# A nanobody against a Winogradskyella rhodanese-like protein

The target is a rhodanese-like domain-containing protein from Winogradskyella. Its site combines a hydrophobic N-terminal helix, the polar loop and helix that follow, and a nearby strand with its flanking residues.

Target sequence: MGLLDILFGKKTNSIETYLDNDAIVLDVRTQKEFDAFHFENVVHIPISELKSRVNEVKQRNKPVIAHCKSGVRSARAVSILKANGIDAINGGGLPAMQNVLQ

Starting nanobody (VHH): QVQLQESGGGLVQAGGSLRLTCALSERLSSNFALGWFRQPPGKEREFVASLNWADGITHYTDSVKGRFTISRDNAENTLYLQMNSLKTEDTAVYYCAAFELVGPSRYDVREYWGQGTQVTVSS

Backbone model:
């Protein structure tokens, strides 16, 4: 049994771990992108507004999976969220999120 | 960047106890696991104990089971290693480490290491 199995057990995908812990999904794409398509039951705050609106996320008191189209904006979102004491991971882009939200 | 700082090492007689502390520079996400590792004189660094940050499940190497306890204090953002019934074989530099499971890829992991604290157990 390798070290990573000892550290993390059988769970090897951070998105699944967060979903199991009742994480919210935060879509940080633009309003136009969101209106064209979005997953059900997600919170939407465009990356450009996230810093000023971070309290809306913090008040939910849940872990966060941030996503965007490709994962770049959501990496920046995670930095903002962590700087504000929010437990967050980068869920990546639409394909990665589609695979786990089915 | 997560920074880790160990403290609590020192010289202790066999049979004694020490409590190591690892101060974390920031709150950790639940996709982390933390651990204590040690490097005995002239040997490779080896695993001692771990704690999964999400569910709190712990593991120990066989030689320390029943003697060492890993624990955490979320309010103080701190990891501990309580070392009881110390033996001369426990002499080593002890390191705190954090492991961040990143992205959707399996075993895509970032490692963060402290500078180490010396524990010396005399007979």
């Amino acid at each position: 049994m390798g070290l990573l199995d000892i550290l993390f057990g059988k769970k090897t995908n951070s998105i699944e771990t967060y979903l199991d812990n009742d994480a919210i999904v935060l879509d940080v794409r633009t309003q136009k992108e969101f209106d064209a398509f979005h997953f059900e039951n997600v919170v939407h705050i465009p990356i450009s507004e996230l810093k000023s609106r971070v309290n809306e996320v913090k008040q939910r008191n849940k872990p966060v999976i941030a996503h965007c189209k490709s994962g770049v904006r959501s990496a920046r979102a995670v930095s903002i969220l962590k700087a504000n004491g929010i437990d967050a991971i980068n869920g990546g882009g639409l394909p990665a999120m589609q695979n786990v939200l089915q | 960047q997560v920074q880790l700082q160990e403290s609590g090492g020192g010289l202790v007689q066999a049979g004694g106890s020490l409590r190591l502390t690892c101060a974390l520079s920031e709150r950790l996400s639940s996709n982390f696991a933390l651990g204590w590792f040690r490097q005995p004189p002239g040997k490779e660094r080896e695993f001692v104990a771990s704690l999964n940050w999400a569910d709190g499940i712990t593991h120990y190497t066989d030689s320390v089971k029943g003697r060492f306890t890993i624990s955490r204090d979320n309010a103080e953002n701190t990891l501990y290693l309580q070392m009881n019934s110390l033996k001369t074989e426990d002499t080593a530099v002890y390191y705190c480490a954090a492991f961040e499971l990143v992205g959707p890829s399996r075993y895509d992991v970032r490692e963060y290491w402290g500078q180490g604290t010396q524990v010396t157990v005399s007979s």

Every structure and binding effect here is a computational prediction, with no experimental measurement behind it. Numbering runs sequentially along each chain rather than following an antibody scheme. Target residues are labelled as such, and all others belong to the nanobody. Each round mutates the current lead, initially the starting design.

## Around the target's N-terminal helix

Round 1 tests S50Q+E100N. In CDR2, S50 grazes target I6 and L7, while E100 in CDR3 forms a salt bridge with target K82. The pair is predicted to impair binding and is dropped. No reliable pose emerges. Asparagine lacks the charge for the bridge, and glutamine may crowd the helix, so either could be responsible.

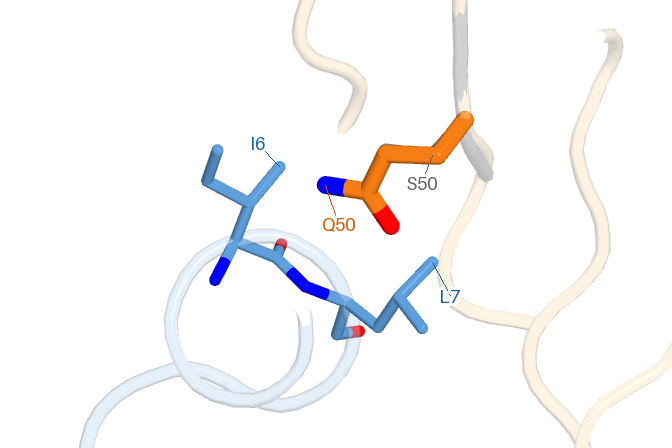
S50Q overlaid on the lead's pose near target I6 and L7, with the old side chain gray, the new one orange and target residues blue. Dashes in these pictures mark polar contacts in a single prediction; the text follows the consensus of the predictions, so the two can differ.

Round 2 introduces A33R+L101Y. A33 in CDR1 sits against target L7 and F8, and L101 in CDR3 against target F8, T12 and S14. Affinity is expected to fall, so the starting design stays. The variant cannot be placed with confidence. A long, charged arginine probably suits this hydrophobic patch poorly, though tyrosine's bulk may also matter.

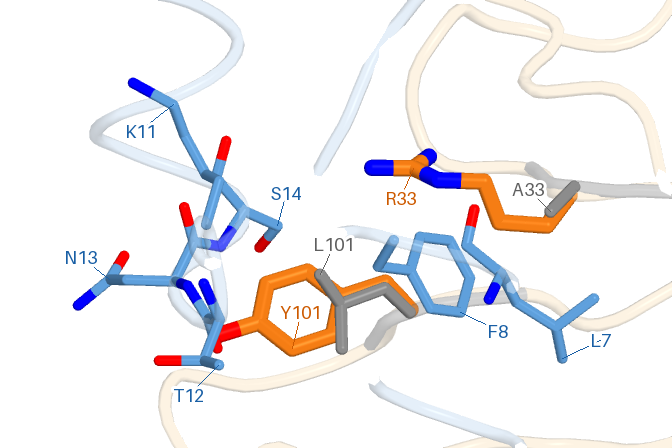
A33R+L101Y on the lead's pose, with target L7, F8 and K11 through S14.

Round 3 combines N31Y+H59K+E100T+R106H. N31 in CDR1 touches target Y18 and I89, and H59 in CDR2 rests on target I6 and hydrogen-bonds to its backbone. In CDR3, E100 pairs with target K82 and R106 meets target T12. The set is predicted to diminish binding and is discarded. Its pose is uncertain, and the loss of E100's charge is only one possible cause.

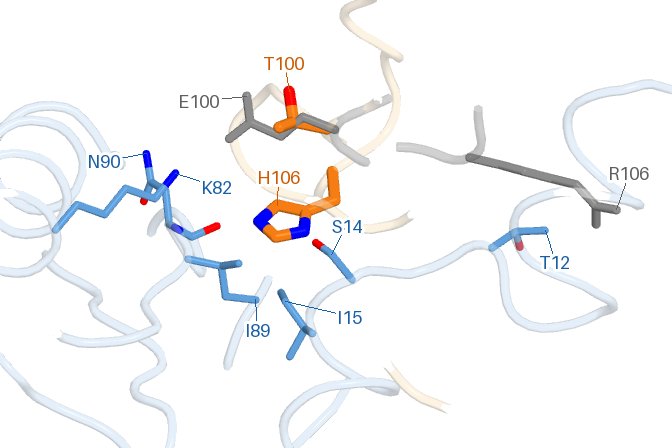
E100T and R106H on the lead's pose, near target T12, S14, K82 and I89.

## The CDR1 and CDR3 edges

Round 4 makes S30M+S105Y. S30 in CDR1 lies against target Y18, with backbone hydrogen bonds to target Y18 and D87 and a side-chain bond to the latter. S105 in CDR3 only brushes target T12. The pair is predicted to improve binding and becomes the current lead.

M30 keeps the backbone bond to target D87 and spreads over target Y18, N21 and P63, while Y105 finds no lasting partner. Methionine's flexible, nonpolar reach is a plausible explanation, although this round does not separate the mutations.

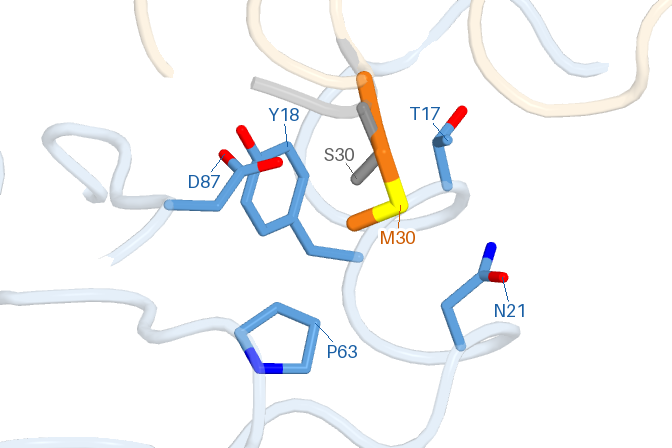
S30M among target T17, Y18, N21, P63 and D87.

Round 5 tests R106T alone. In the current lead, R106 touches target T12 and forms a salt bridge with target D5. The mutation is expected to reduce affinity and is not kept. T106 still contacts target T12 and adds hydrogen bonds to its backbone, but in this setting they apparently do not make up for the lost charge pair.

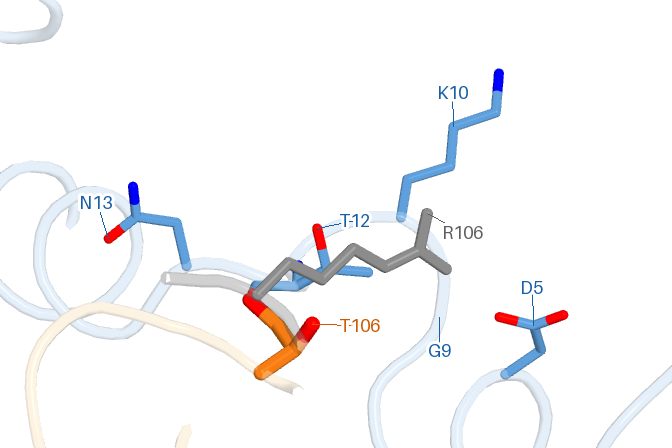
R106T beside target D5, K10, T12 and N13.

Round 6 brings N31E+Y107D. N31 rests on target I89, and Y107 in CDR3 on target L4. Predicted binding diminishes, leaving the lead unchanged. There is no dependable pose to inspect. Aspartate would be a poor substitute for an aromatic ring against leucine, and glutamate might be repelled by nearby target D87.

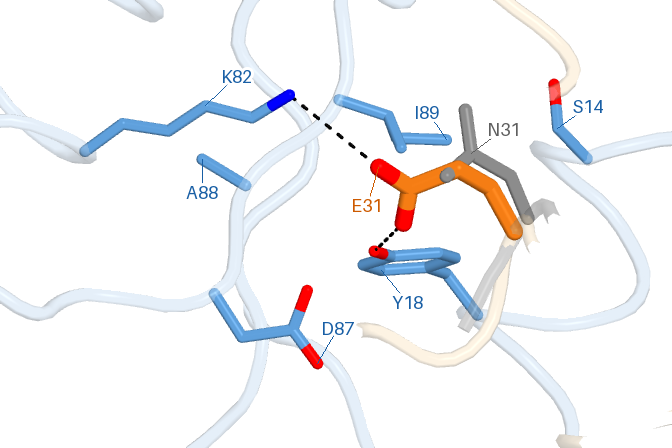
N31E with target Y18, K82, D87 and I89.

Round 7 makes S29T in CDR1, where serine hydrogen-bonds to target D87. This is predicted to boost binding, and T29 is carried forward. Threonine packs against target D87 in place of that hydrogen bond, suggesting that its extra methyl group gives a closer fit.

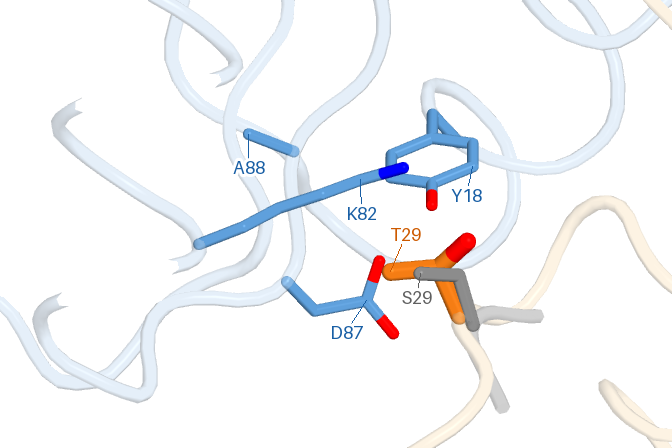
S29T near target Y18, K82, D87 and A88.

Round 8 tries T29S+W53L. T29 leans on target D87, while W53 in CDR2 has no persistent target contact. The combination is predicted to impair binding and is set aside. S29 regains its hydrogen bond and L53 stays unengaged. Elsewhere, V109 reaches target F8 and P104 loses its backbone bond to target N13. Undoing the previous gain probably contributes, though an indirect role for W53 remains possible.

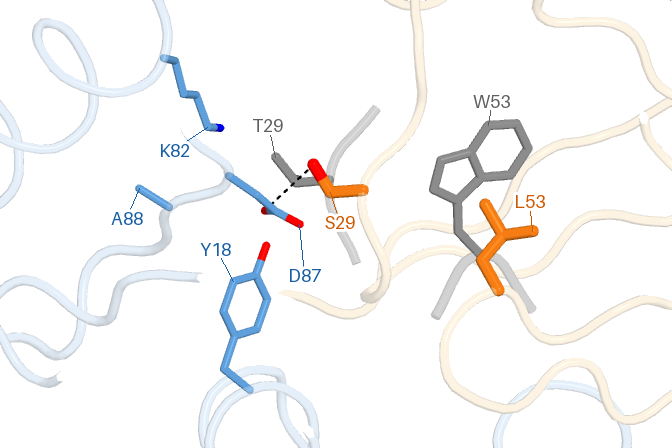
T29S+W53L, with target Y18, K82, D87 and A88.

## CDR3 along the target's loop and strand

Round 9 changes CDR3 with L101R+V102S+P104V+R106T. L101 contacts target F8, N13 and S14, and V102 skims target S14. P104 lies against target I15 and A96, with a backbone bond to target N13, and R106 touches target T12. Together the mutations are expected to enhance affinity, and all enter the current lead.

R101 stays on target F8, bonds to the backbone of target K11 and uses its own backbone to bond with target S14. S102 lightly touches target S14 and I89, V104 meets target N90, and T106 contacts target T12 and N13. N31 loses target Y18, and G103 loses its backbone bond to target S14. The loop seems to settle differently, which may explain why R106T is now accommodated.

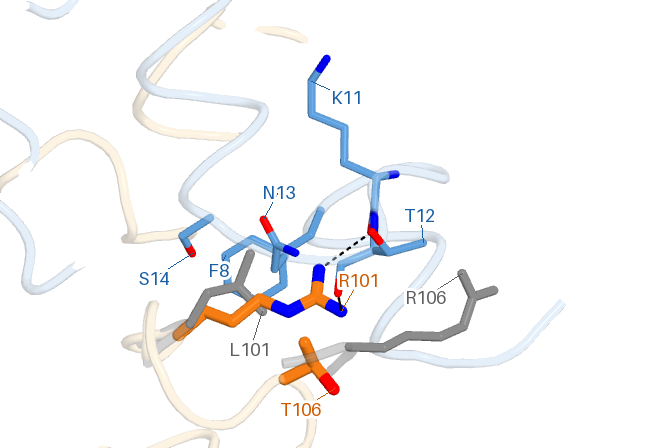
L101R and R106T along target F8 and K11 through S14.

Round 10 tests the reversion V104P, replacing the valine that sits on target N90. It is predicted to diminish binding, so valine stays. Proline contacts target G91 and A96 instead, and T106 loses target N13. Valine is thus preferred in this version of the loop, perhaps because proline's ring restricts the backbone.

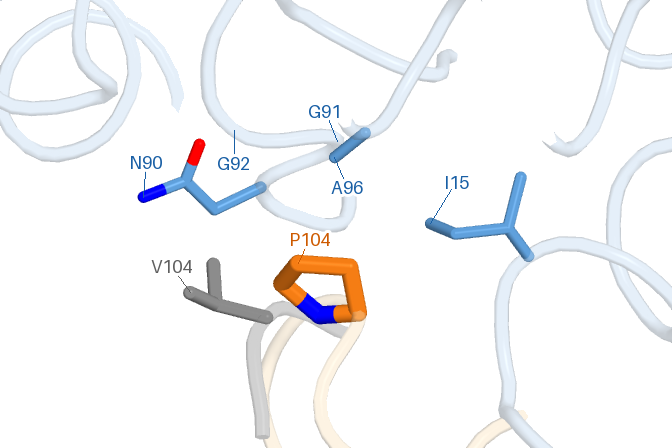
V104P near target I15, N90, G91 and A96.

## The loops around target F8 and Y18

Round 11 pairs N31P+R101Y. N31 contacts target I89, while R101 touches target F8 and hydrogen-bonds with target K11 and S14. A large reduction in affinity is expected, and the lead is retained. The complex has no trustworthy pose. Proline could distort CDR1, and a rigid tyrosine ring may fit poorly where leucine and arginine are accepted.

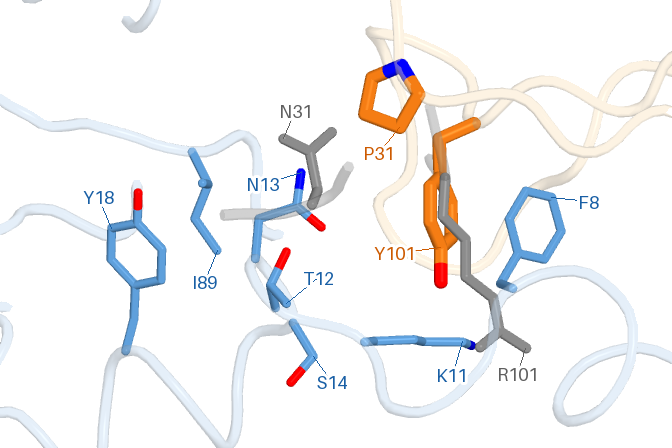
N31P+R101Y with target F8, K11, S14, Y18 and I89.

Round 12 applies M30I+F32R to CDR1. M30 covers target Y18, N21, P63 and D87, with backbone bonds to target Y18 and D87, and F32 just reaches target F8. The pair is predicted to impair binding severely and is dropped. Its placement is unresolved. Branched isoleucine may lack methionine's reach, or arginine may disrupt support that F32 gives the loop.

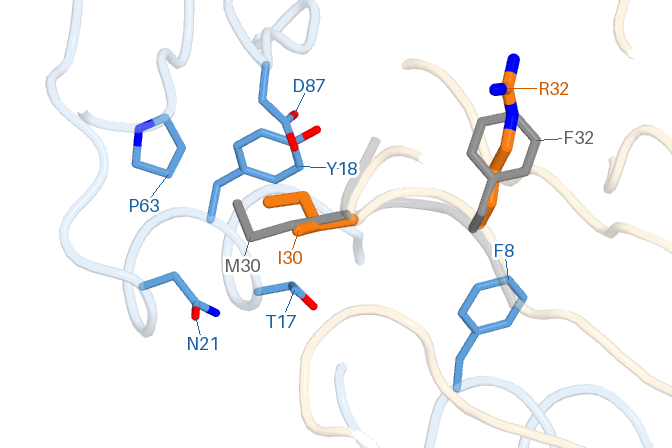
M30I+F32R on the lead's pose, with target F8, Y18, N21, P63 and D87.

Round 13 isolates Y105S, at a tyrosine with no stable target contact. Predicted binding is essentially unchanged, and the current lead keeps Y105. Serine is likewise unengaged, although R101 loses its backbone bond to target S14. This side chain seems to matter little here, which supports S30M as the likelier source of round 4's gain.

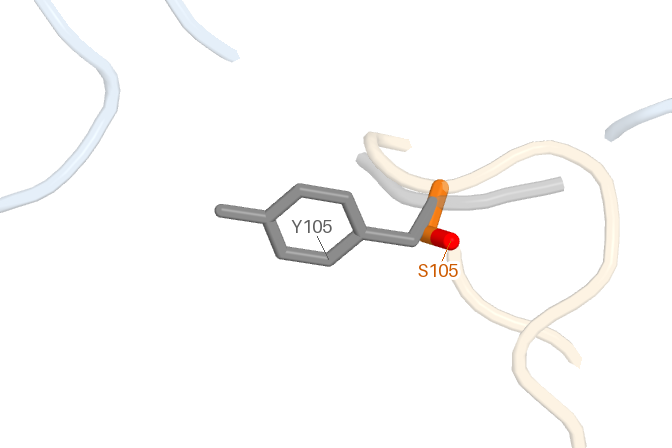
Y105S, with no target residue close enough to draw.

Round 14 combines N31D+F32N+N52I+V109F. N31 meets target I89, F32 grazes target F8, N52 in CDR2 bonds to the backbone of target L7, and V109 in CDR3 touches target L4. These mutations are expected to reduce affinity sharply, and none is kept. No convincing pose is available to apportion the loss. Isoleucine cannot make asparagine's side-chain hydrogen bond, and phenylalanine may crowd the helix.

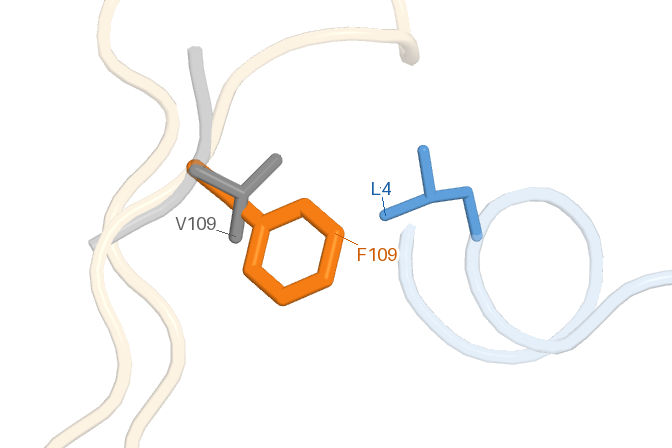
V109F overlaid on the lead's pose beside target L4.

Round 15 makes N52T+F99S+R101G+S102P. N52 bonds to the backbone of target L7, and F99 in CDR3 covers target L7 and F8. R101 engages target F8, K11 and S14, while S102 brushes target S14 and I89. The set is predicted to diminish binding greatly and is discarded.

T52 disengages, S99 touches target L3 instead, and G101 retains only the backbone bond to target S14. H59 loses target I6, and V104 loses target N90. There are gains too: P102 meets target L4 and T12, both P102 and N31 bond with target S14, and M30 reaches target T17. These apparently cannot replace the hold on the hydrophobic stretch from target I6 to F8.

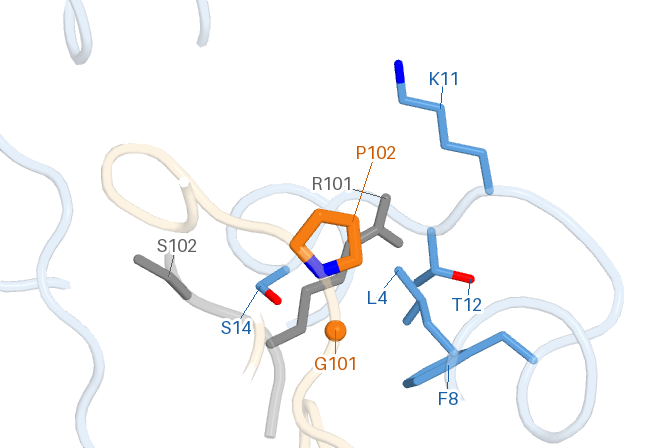
R101G and S102P with target L4, F8, K11, T12 and S14.

Round 16 tests M30Q+F99L. M30 spans target Y18, N21, P63 and D87, and F99 lies on target L7 and F8. Predicted binding is strongly impaired, so the lead stands. The bound arrangement is uncertain. Glutamine is close to methionine in length but polar, and leucine lacks phenylalanine's broad ring, so either could weaken nonpolar packing.

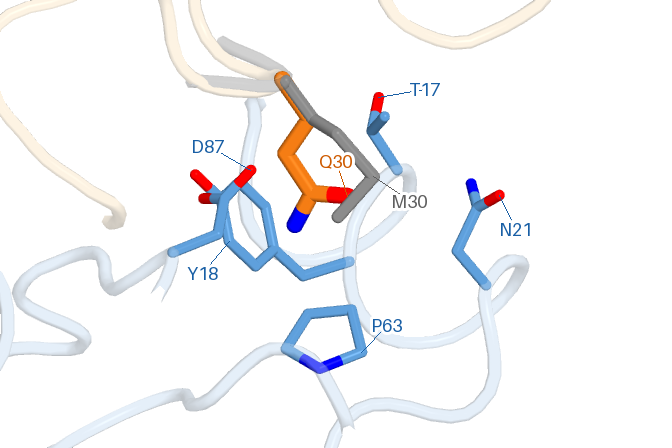
M30Q on the lead's pose, among target Y18, N21, P63 and D87.

Round 17 tries R101L+Y105S. R101 touches target F8 and bonds with target K11 and S14, while Y105 has no steady partner. The pair is predicted to improve binding and becomes the current lead.

L101 lies along target F8, T12, N13 and S14, keeping the backbone bond to target S14, and S105 skims target T12 and N13. S102 gains a backbone-to-backbone bond with target S14, T29 reaches target K82 and F99 reaches target L3, while T106 loses target N13. Since Y105S alone is neutral, leucine probably drives the gain, perhaps by letting the loop sit closer, though the mutations may cooperate.

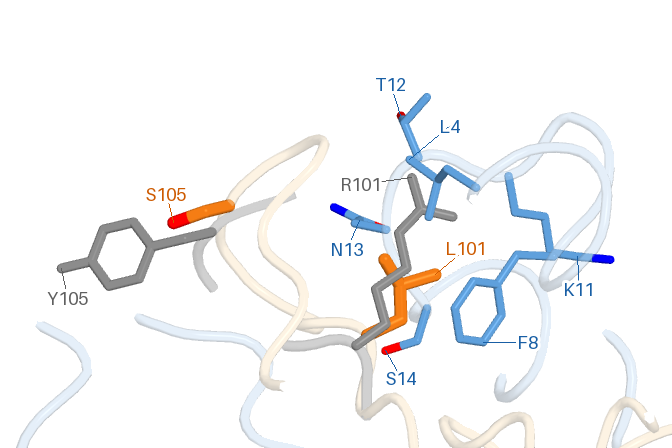
R101L+Y105S with target L4, F8 and K11 through S14.

Round 18 introduces T29V+D108E. T29 rests against target K82 and D87, and D108 in CDR3 has only a glancing contact with target T12. Affinity is expected to drop steeply, and neither mutation is kept. No reliable pose explains so large an effect. Valine removes a hydroxyl beside charged residues, while the longer glutamate might disturb CDR3.

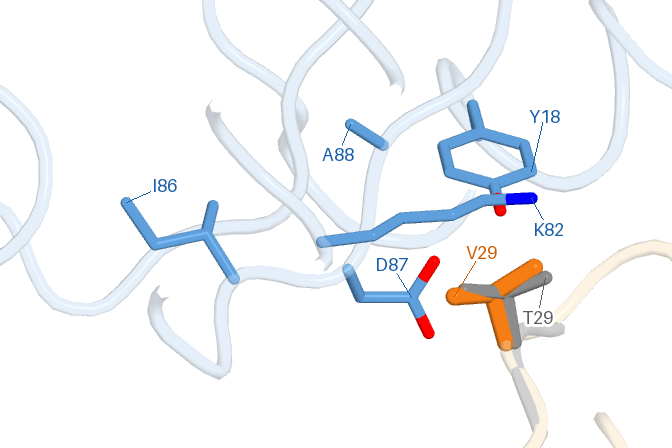
T29V on the lead's pose, near target Y18, K82 and D87.

## The whole interface

The best design overall comes from round 17 and carries S29T+S30M+V102S+P104V+R106T. Together these mutations are predicted to improve binding greatly over the start, and the modelled interface is confident.

Final sequence: QVQLQESGGGLVQAGGSLRLTCALSERLTMNFALGWFRQPPGKEREFVASLNWADGITHYTDSVKGRFTISRDNAENTLYLQMNSLKTEDTAVYYCAAFELSGVSTYDVREYWGQGTQVTVSS

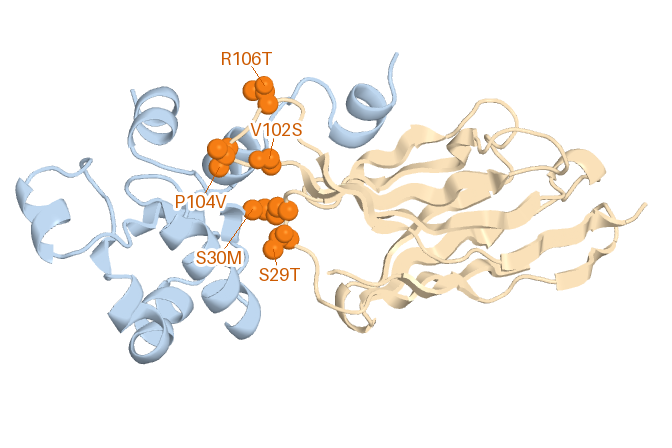
The final complex, with the target pale blue, the nanobody pale orange and side chains that differ from the start as orange spheres.

The predictions favor a hydrophobic surface for target L3, L4, I6, L7 and F8. It comes from small A33, aromatic F99 and Y107, aliphatic L101, and framework F37 and F47, which go untested. Polar N52 and H59 bond to the helix backbone, and acidic E100 pairs with target K82.

In CDR1, they favor threonine at 29 beside target K82 and D87, and flexible, nonpolar methionine at 30 across target Y18, N21 and P63, with N31 retained against target I89. In CDR3, they favor backbone hydrogen bonds from positions 101 to 103 to target S14, and valine over proline at 104. Position 105 accepts serine or tyrosine, whereas T106 is carried forward only alongside other loop changes.

The predictions argue against adding charge or bulk against the hydrophobic helix, shrinking F99, neutralizing E100, or replacing M30, N31, F32 or N52. These cautions all come from combined mutations, so the cost of each single change remains uncertain.